Biochemist: This site on arsenate reductase (glutaredoxin) from Fluviicola mixes lysines, arginines and acidic residues with patches of leucine, isoleucine and proline. How does a nanobody cover the greasy parts while accommodating the charges?

The target sequence is: MKTIIYHNNRCSKSREGLCILEDLGADVEIRDYLLVPPTYEELDGLLKLLKAKPLDIIRQKEEIFIEKYAGKTRTRKQWIQAMMKYPILIERPIVVRGDQAIVGRPPILIKELLDKK

The starting nanobody is: QLQLVESGGGLVQAGGSLRLSCTASGRGNILGWFRQGPGKEREFVALINIGTDSTYYADSVKGRFTISRDNAKNTLYLQMNSLKSEDTAVYYCAASLTLNWSPDSIDYWGKGTRVTVSS

The predicted pose of the binder on its target:
């Protein structure tokens, strides 16, 4: 079964998450979401798997979030569009396996995803 | 504003049990427990995702600790069984407004309750 990791190689938690997947022998596909930003449909689908609202996976301590988005009410669509425009806002790593997903922070939570069937 | 108040810490012999409680005066997406042993950094213990009711545990406590929540009382519990000396730590209730449970990204911390496991 293929396991997708939304990965930022400059992020230590994302690298640790990838190592955990490799150590457990998962069939890993790396999604470089900074190089190729996700589409609206991709993010909408990801949020559904996470059973999450957009703000649940937005890095709200990022300077661009504080500068342009903090303290403002926005629709679900507008928050998804913000992540498309500024993919650095997307929390990483995110791991998808079948119909399940998790934010791997701390990375040990990725192990729990693989233990659930 | 979310406020977290822990209770239930104390001194217990190895092999014993304690139940920690945390009263939350608000809502987060993830509630859970961290601990900090002497000279160590805070480490993940257990969490519950409020939206999915999924629970997750650190390997060091699996099978011995159980996290649960009573929504009517706005109370989070950590049942700690088969306690070991290495479980000695200050235990913190924590809440995250996002799905990030890393200590540096936790939005709200309790003051902590000390658990000492004597041999």

Structural biologist: We can compare each variant with the incumbent, the best design so far. All structures and binding outcomes here are computer predictions, not measurements. Numbering runs sequentially along each chain, without an antibody scheme.

Biochemist: What happens with binder Asn49 to Arg in CDR2, together with Ser102 to Glu in CDR3?

Structural biologist: Computed binding goes up sharply, and this becomes the incumbent. Asn49 has no stable contact, whereas Arg49 hydrogen-bonds to the backbone of target Leu50 and Lys51. Ser102 only grazes target Lys13, Arg105 and Pro106; Glu102 rests against them and forms a salt bridge with Lys13. Binder Leu99 loses contact with target Leu50. An acid plausibly suits this basic patch, but the edits aren't separated.

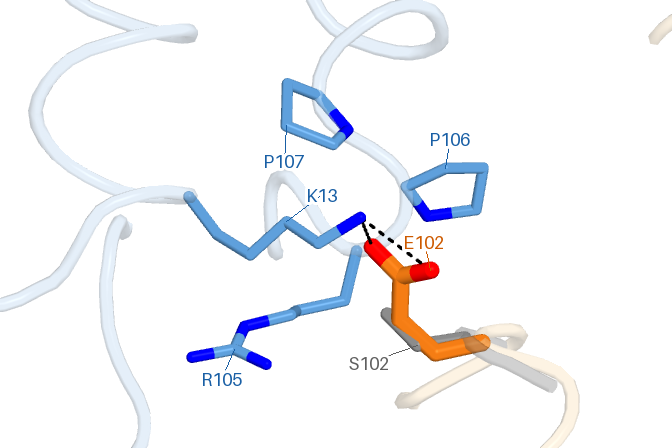
Binder Ser102 to Glu, with the old side chain gray, the new one orange, and target Lys13, Arg105, Pro106 and Pro107 blue. Here and below, any dashes link polar atoms that lie close in one sampled model; the text follows the consensus of the predictions, so the two can differ.

Biochemist: And binder Asp104 to Glu, further along CDR3?

Structural biologist: Computed binding holds level, so the incumbent stays. Asp104 has a backbone hydrogen bond with target Lys61, which the longer glutamate only brushes. That bond may contribute little.

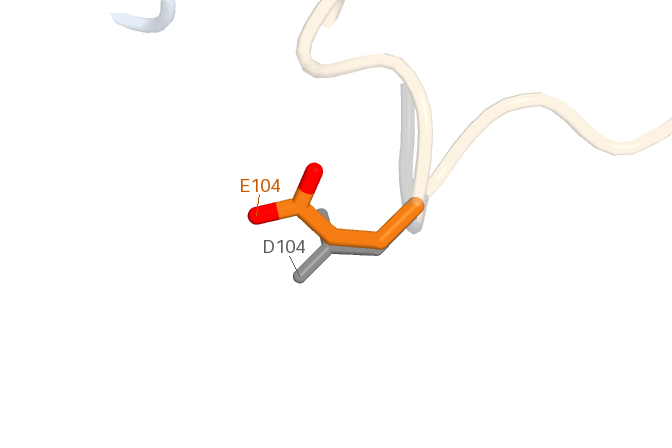
Binder Asp104 to Glu.

Biochemist: What about binder Asn29 to Ser, in CDR1?

Structural biologist: That variant is more likely to bind, by the model, and Ser29 is carried forward. Both residues hydrogen-bond to target Asp56, so the contacts don't explain the gain.

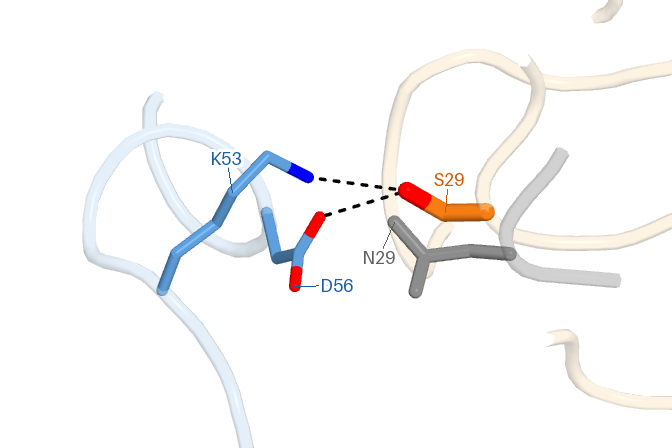
Binder Asn29 to Ser, beside target Lys53 and Asp56.

Biochemist: With Ser29 in place, how does binder Asp104 to Glu fare?

Structural biologist: It is about as likely to bind as the incumbent, by the model, and Asp104 remains. This time both residues make the backbone hydrogen bond with target Lys61, so the extra length seems to add nothing.

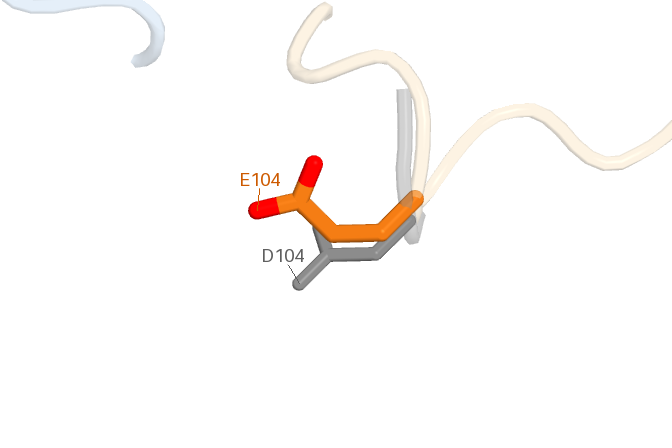
Binder Asp104 to Glu, in the Ser29 background.

Biochemist: Suppose binder Trp101 to Asp comes with Glu102 to Ser.

Structural biologist: Computed binding goes down steeply, and neither edit is kept. In the incumbent, Trp101 lies against target Pro106 and shares a main-chain hydrogen bond with target Arg105, while Glu102 pairs with target Lys13. The model cannot place the variant reliably. Losing the ring, the salt bridge or both could be responsible.

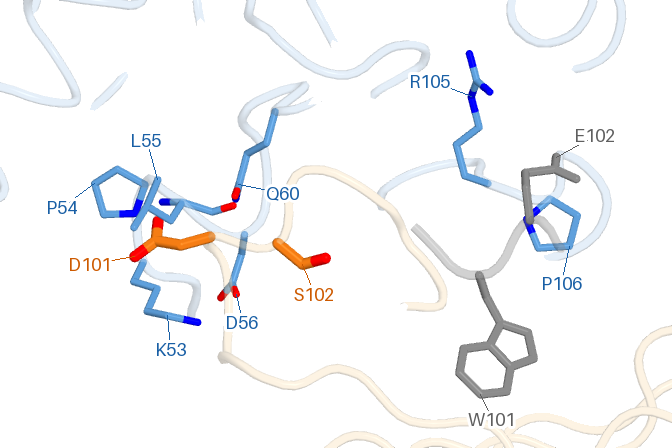
Binder Trp101 to Asp and Glu102 to Ser, laid onto the earlier pose, with target residues including Asp56, Gln60, Arg105 and Pro106.

Biochemist: What does binder Tyr56 to Asp do, just past CDR2?

Structural biologist: It leaves the nanobody less likely to bind, by the model, so tyrosine stays. The ring covers target Ile102, Leu109 and Glu112. Aspartate gains a salt bridge with target Lys116, but gives up Ile102 and puts negative charge near Glu112. Binder Arg49 also loses its hydrogen bonds, although binder Leu99 regains target Leu50. Repulsion and lost contacts probably outweigh the new ion pair.

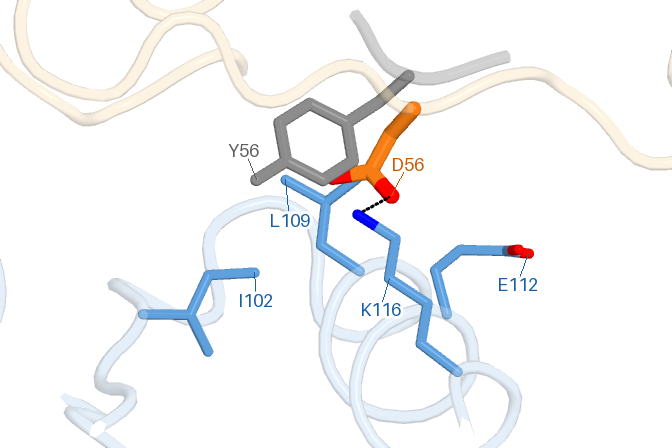
Binder Tyr56 to Asp, among target Ile102, Leu109, Glu112 and Lys116.

Biochemist: How about binder Leu99 to Gln with Glu102 to Trp?

Structural biologist: By the model, this pair is far less likely to bind, and it is dropped. Leu99 normally sits against target Asp56 and Val103, with a backbone-to-backbone hydrogen bond to Asp56. Glutamine makes that position polar, and tryptophan replaces the partner of target Lys13 with uncharged bulk. Either could hurt, and there is no trustworthy pose to inspect.

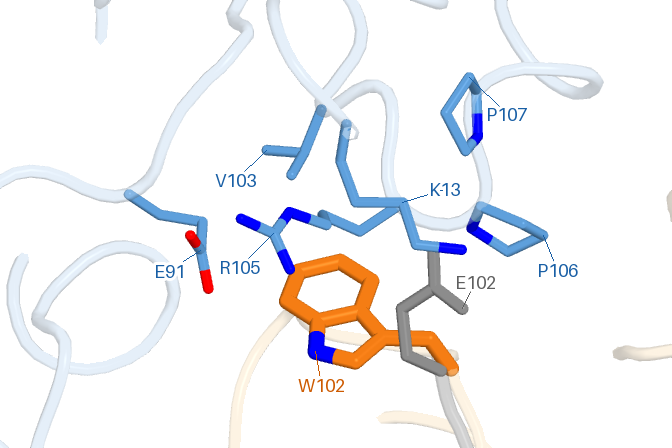
Binder Glu102 to Trp, overlaid on the earlier pose near target Lys13, Glu91, Arg105 and Pro106.

Biochemist: And binder Ser29 to Arg with Arg49 to Phe?

Structural biologist: Computed binding goes down, so the incumbent stands. Arg29 trades serine's hydrogen bond to target Asp56 for packing and a salt bridge. Phe49 cannot donate arginine's hydrogen bonds and merely skims target Leu109, which binder Phe44 stops touching. The blame can't be divided, but an added salt bridge clearly guarantees nothing.

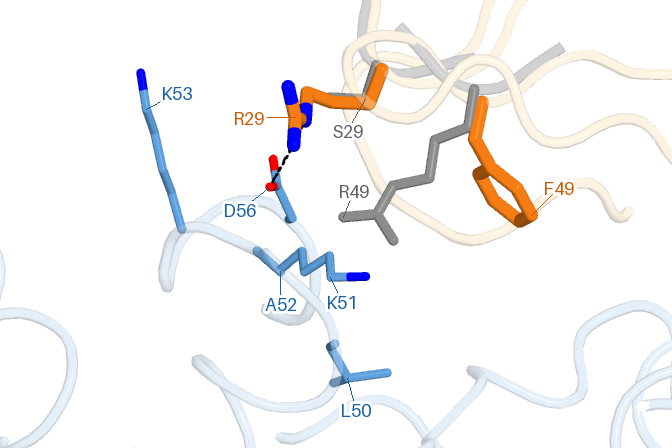
Binder Ser29 to Arg and Arg49 to Phe, near target Leu50, Lys51, Lys53 and Asp56.

Biochemist: What comes of binder Trp101 to Phe?

Structural biologist: Computed binding goes up, making this the incumbent. Phenylalanine keeps the main-chain bond with target Arg105 but no longer leans on target Pro106. Meanwhile, binder Phe44 gains contact with target Pro106 and Ile108, and binder Asn100 settles against target Glu91. The smaller ring may let these other residues seat better.

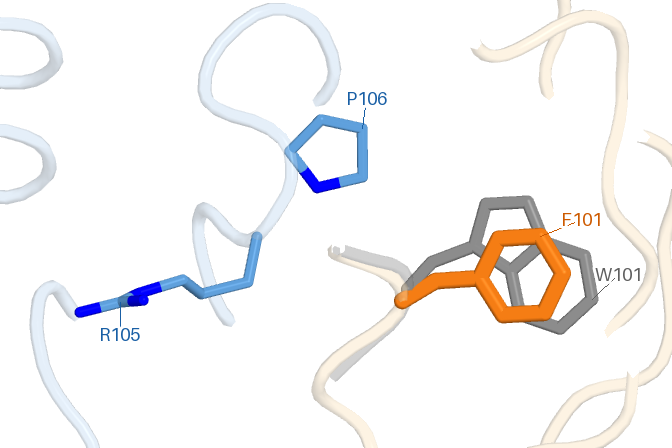
Binder Trp101 to Phe, beside target Arg105 and Pro106.

Biochemist: Take binder Gly28 to Ala with Arg49 to Ile.

Structural biologist: There is no real change in computed binding, and neither is adopted. Position 28 has no lasting target contact either way, and Ile49 has none to replace arginine's bonds to target Leu50 and Lys51. Those bonds therefore look dispensable, unless alanine somehow compensates.

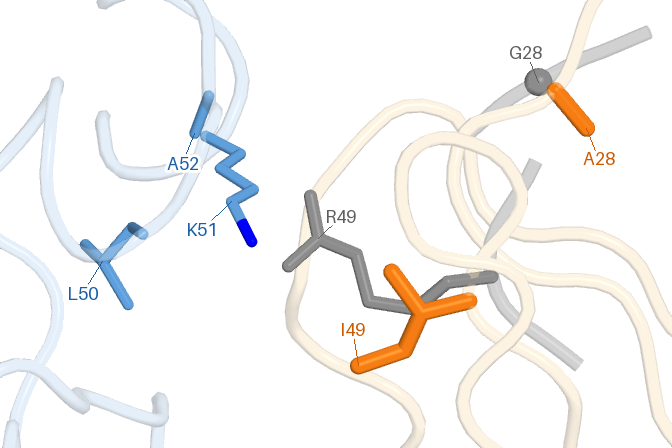
Binder Gly28 to Ala and Arg49 to Ile, with target Leu50, Lys51 and Ala52.

Biochemist: What if binder Arg49 to Ile is paired with Leu99 to Ala?

Structural biologist: The model rates that less likely to bind, so it is set aside. Ile49 hardly reaches target Ile102, while Ala99 keeps leucine's backbone bond and its contacts with target Asp56 and Val103. Since Ile49 is tolerated in the previous variant, suspicion falls on Ala99, which probably buries less hydrophobic surface against the same partners.

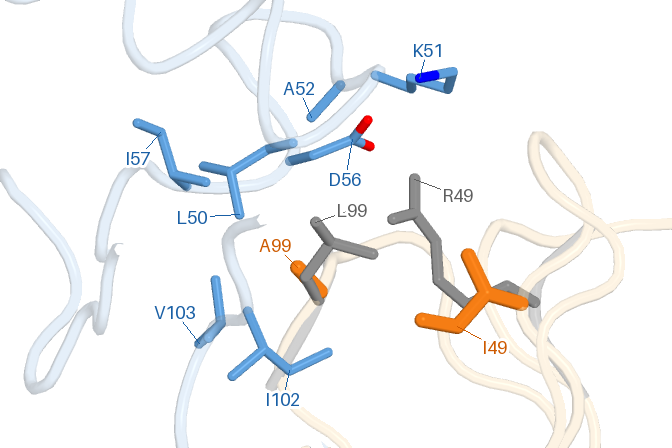
Binder Arg49 to Ile and Leu99 to Ala, with target residues including Leu50, Asp56, Ile102 and Val103.

Biochemist: And binder Ser29 to Thr plus Asp104 to Ser?

Structural biologist: Computed binding stays about the same, and the incumbent is unchanged. Threonine also offers a hydroxyl and keeps the hydrogen bond to target Asp56. Ser104 retains the backbone bond with target Lys61, which apparently needs no negative charge.

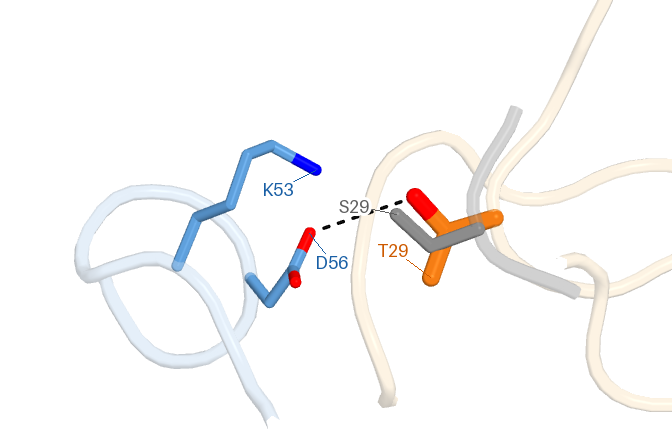
Binder Ser29 to Thr, near target Lys53 and Asp56.

Biochemist: Back in CDR2, what about binder Thr52 to His?

Structural biologist: The model finds it about equally likely to bind, so Thr52 stays. Both residues touch target Lys51, and histidine adds a hydrogen bond to its backbone. Binder Thr55 also gains a backbone bond with target Lys116. Such bonds may simply replace ones made with water.

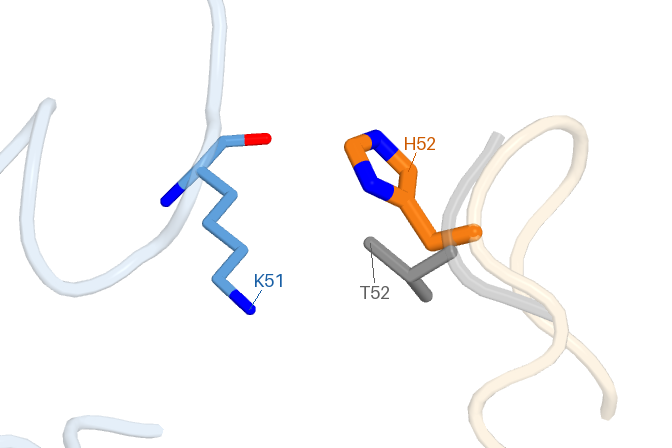
Binder Thr52 to His, next to target Lys51.

Biochemist: How does binder Asn100 to Leu do in CDR3?

Structural biologist: Computed binding goes down a long way, and asparagine is retained. Asn100 hydrogen-bonds to target Glu91 while nestling against it and target Arg105. Leucine touches both, plus target Val103, but its side chain cannot make that bond. Binder Glu102 gains a salt bridge with Arg105, yet binder Leu47, Tyr56 and Asp104 lose their respective interactions with target Leu109, Ile102 and Lys61. Covering a carboxylate without giving it a donor is probably costly.

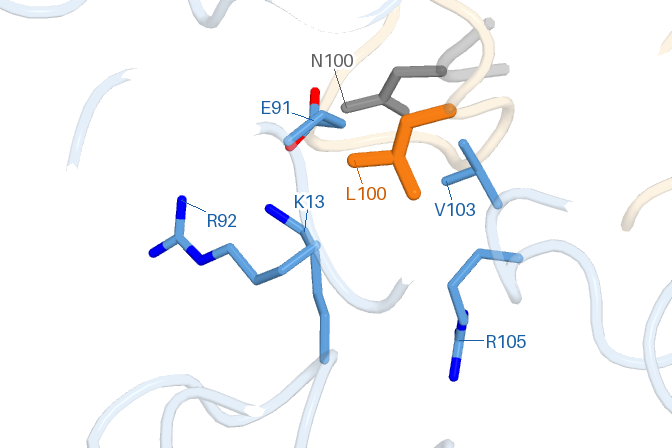
Binder Asn100 to Leu, among target Lys13, Glu91, Arg92, Val103 and Arg105.

Biochemist: What about binder Arg49 to Ser with Glu102 to Arg?

Structural biologist: This variant is much less likely to bind, by the model, and isn't kept. The nanobody docks differently. Ser49 hydrogen-bonds to target Glu112 instead of Leu50 and Lys51. Binder Arg102 leaves the basic patch, bonding to the backbone of target Asp56 and touching target Val103. Repulsion from target Lys13 and Arg105 is a plausible cause, though the charge reversal isn't isolated.

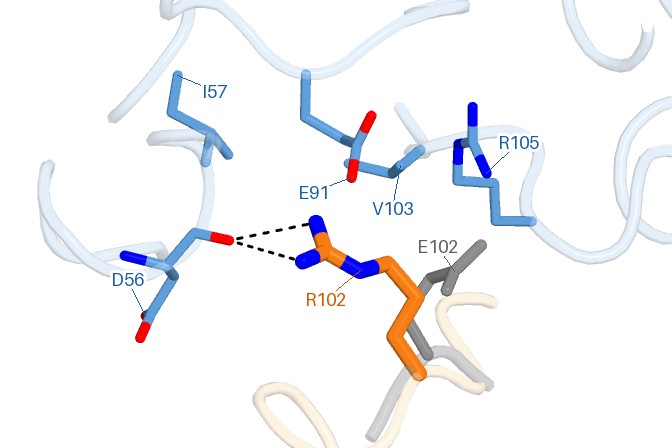
Binder Glu102 to Arg, with the old binder laid onto the new pose, near target Asp56, Glu91, Val103 and Arg105.

Biochemist: And binder Ser105 to Arg, late in CDR3?

Structural biologist: Computed binding scarcely moves, so serine stays. It makes only glancing contact with target Lys61, whereas arginine presses against that residue and brings positive charge near both it and target Arg59. Packing and repulsion may cancel.

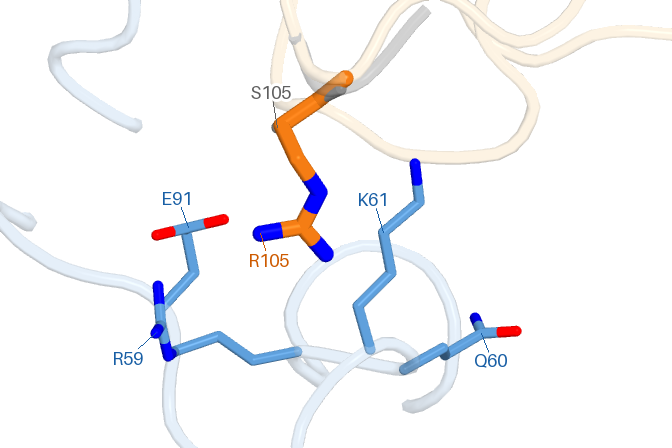
Binder Ser105 to Arg, beside target Arg59, Gln60, Lys61 and Glu91.

Biochemist: Which design comes out best overall?

Structural biologist: The one combining Asn29 to Ser, Asn49 to Arg, Trp101 to Phe and Ser102 to Glu. By the model, it is far more likely to bind than the start, and its interface is confidently predicted.

Its sequence is: QLQLVESGGGLVQAGGSLRLSCTASGRGSILGWFRQGPGKEREFVALIRIGTDSTYYADSVKGRFTISRDNAKNTLYLQMNSLKSEDTAVYYCAASLTLNFEPDSIDYWGKGTRVTVSS

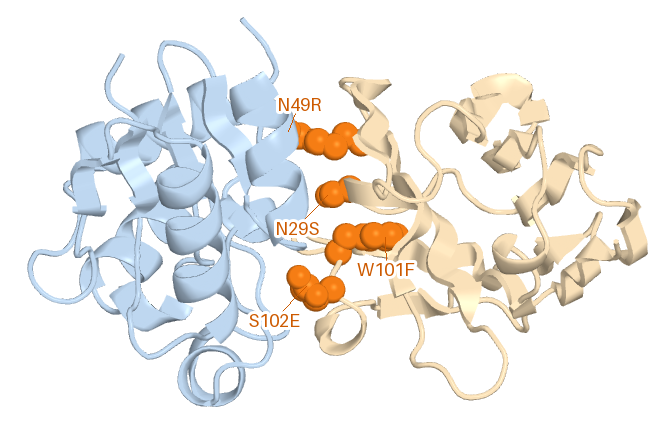
The whole final complex, with the target pale blue, the binder pale orange, and side chains that differ from the start as orange spheres.

Biochemist: So what does this target want from a binder?

Structural biologist: The predictions favor a CDR3 that bonds to the target's backbone at Asp56 and Arg105 and matches the chemistry nearby. That means hydrophobic leucine at binder position 99, asparagine at 100 as a donor for target Glu91, phenylalanine over tryptophan at 101, and glutamate at 102 facing target Lys13. The evidence for 99 and 102 comes only from paired edits.

Around that loop, they favor a small hydroxyl side chain at binder position 29 and tyrosine at 56, with binder Phe44 and Leu47 covering hydrophobic surface. Binder positions 52, 104 and 105 tolerate the substitutions tried, and 49 appears to accept isoleucine. The predictions argue against an acid beside target Glu112, a greasy replacement for the donor to target Glu91, and a positive charge aimed at target Lys13 and Arg105.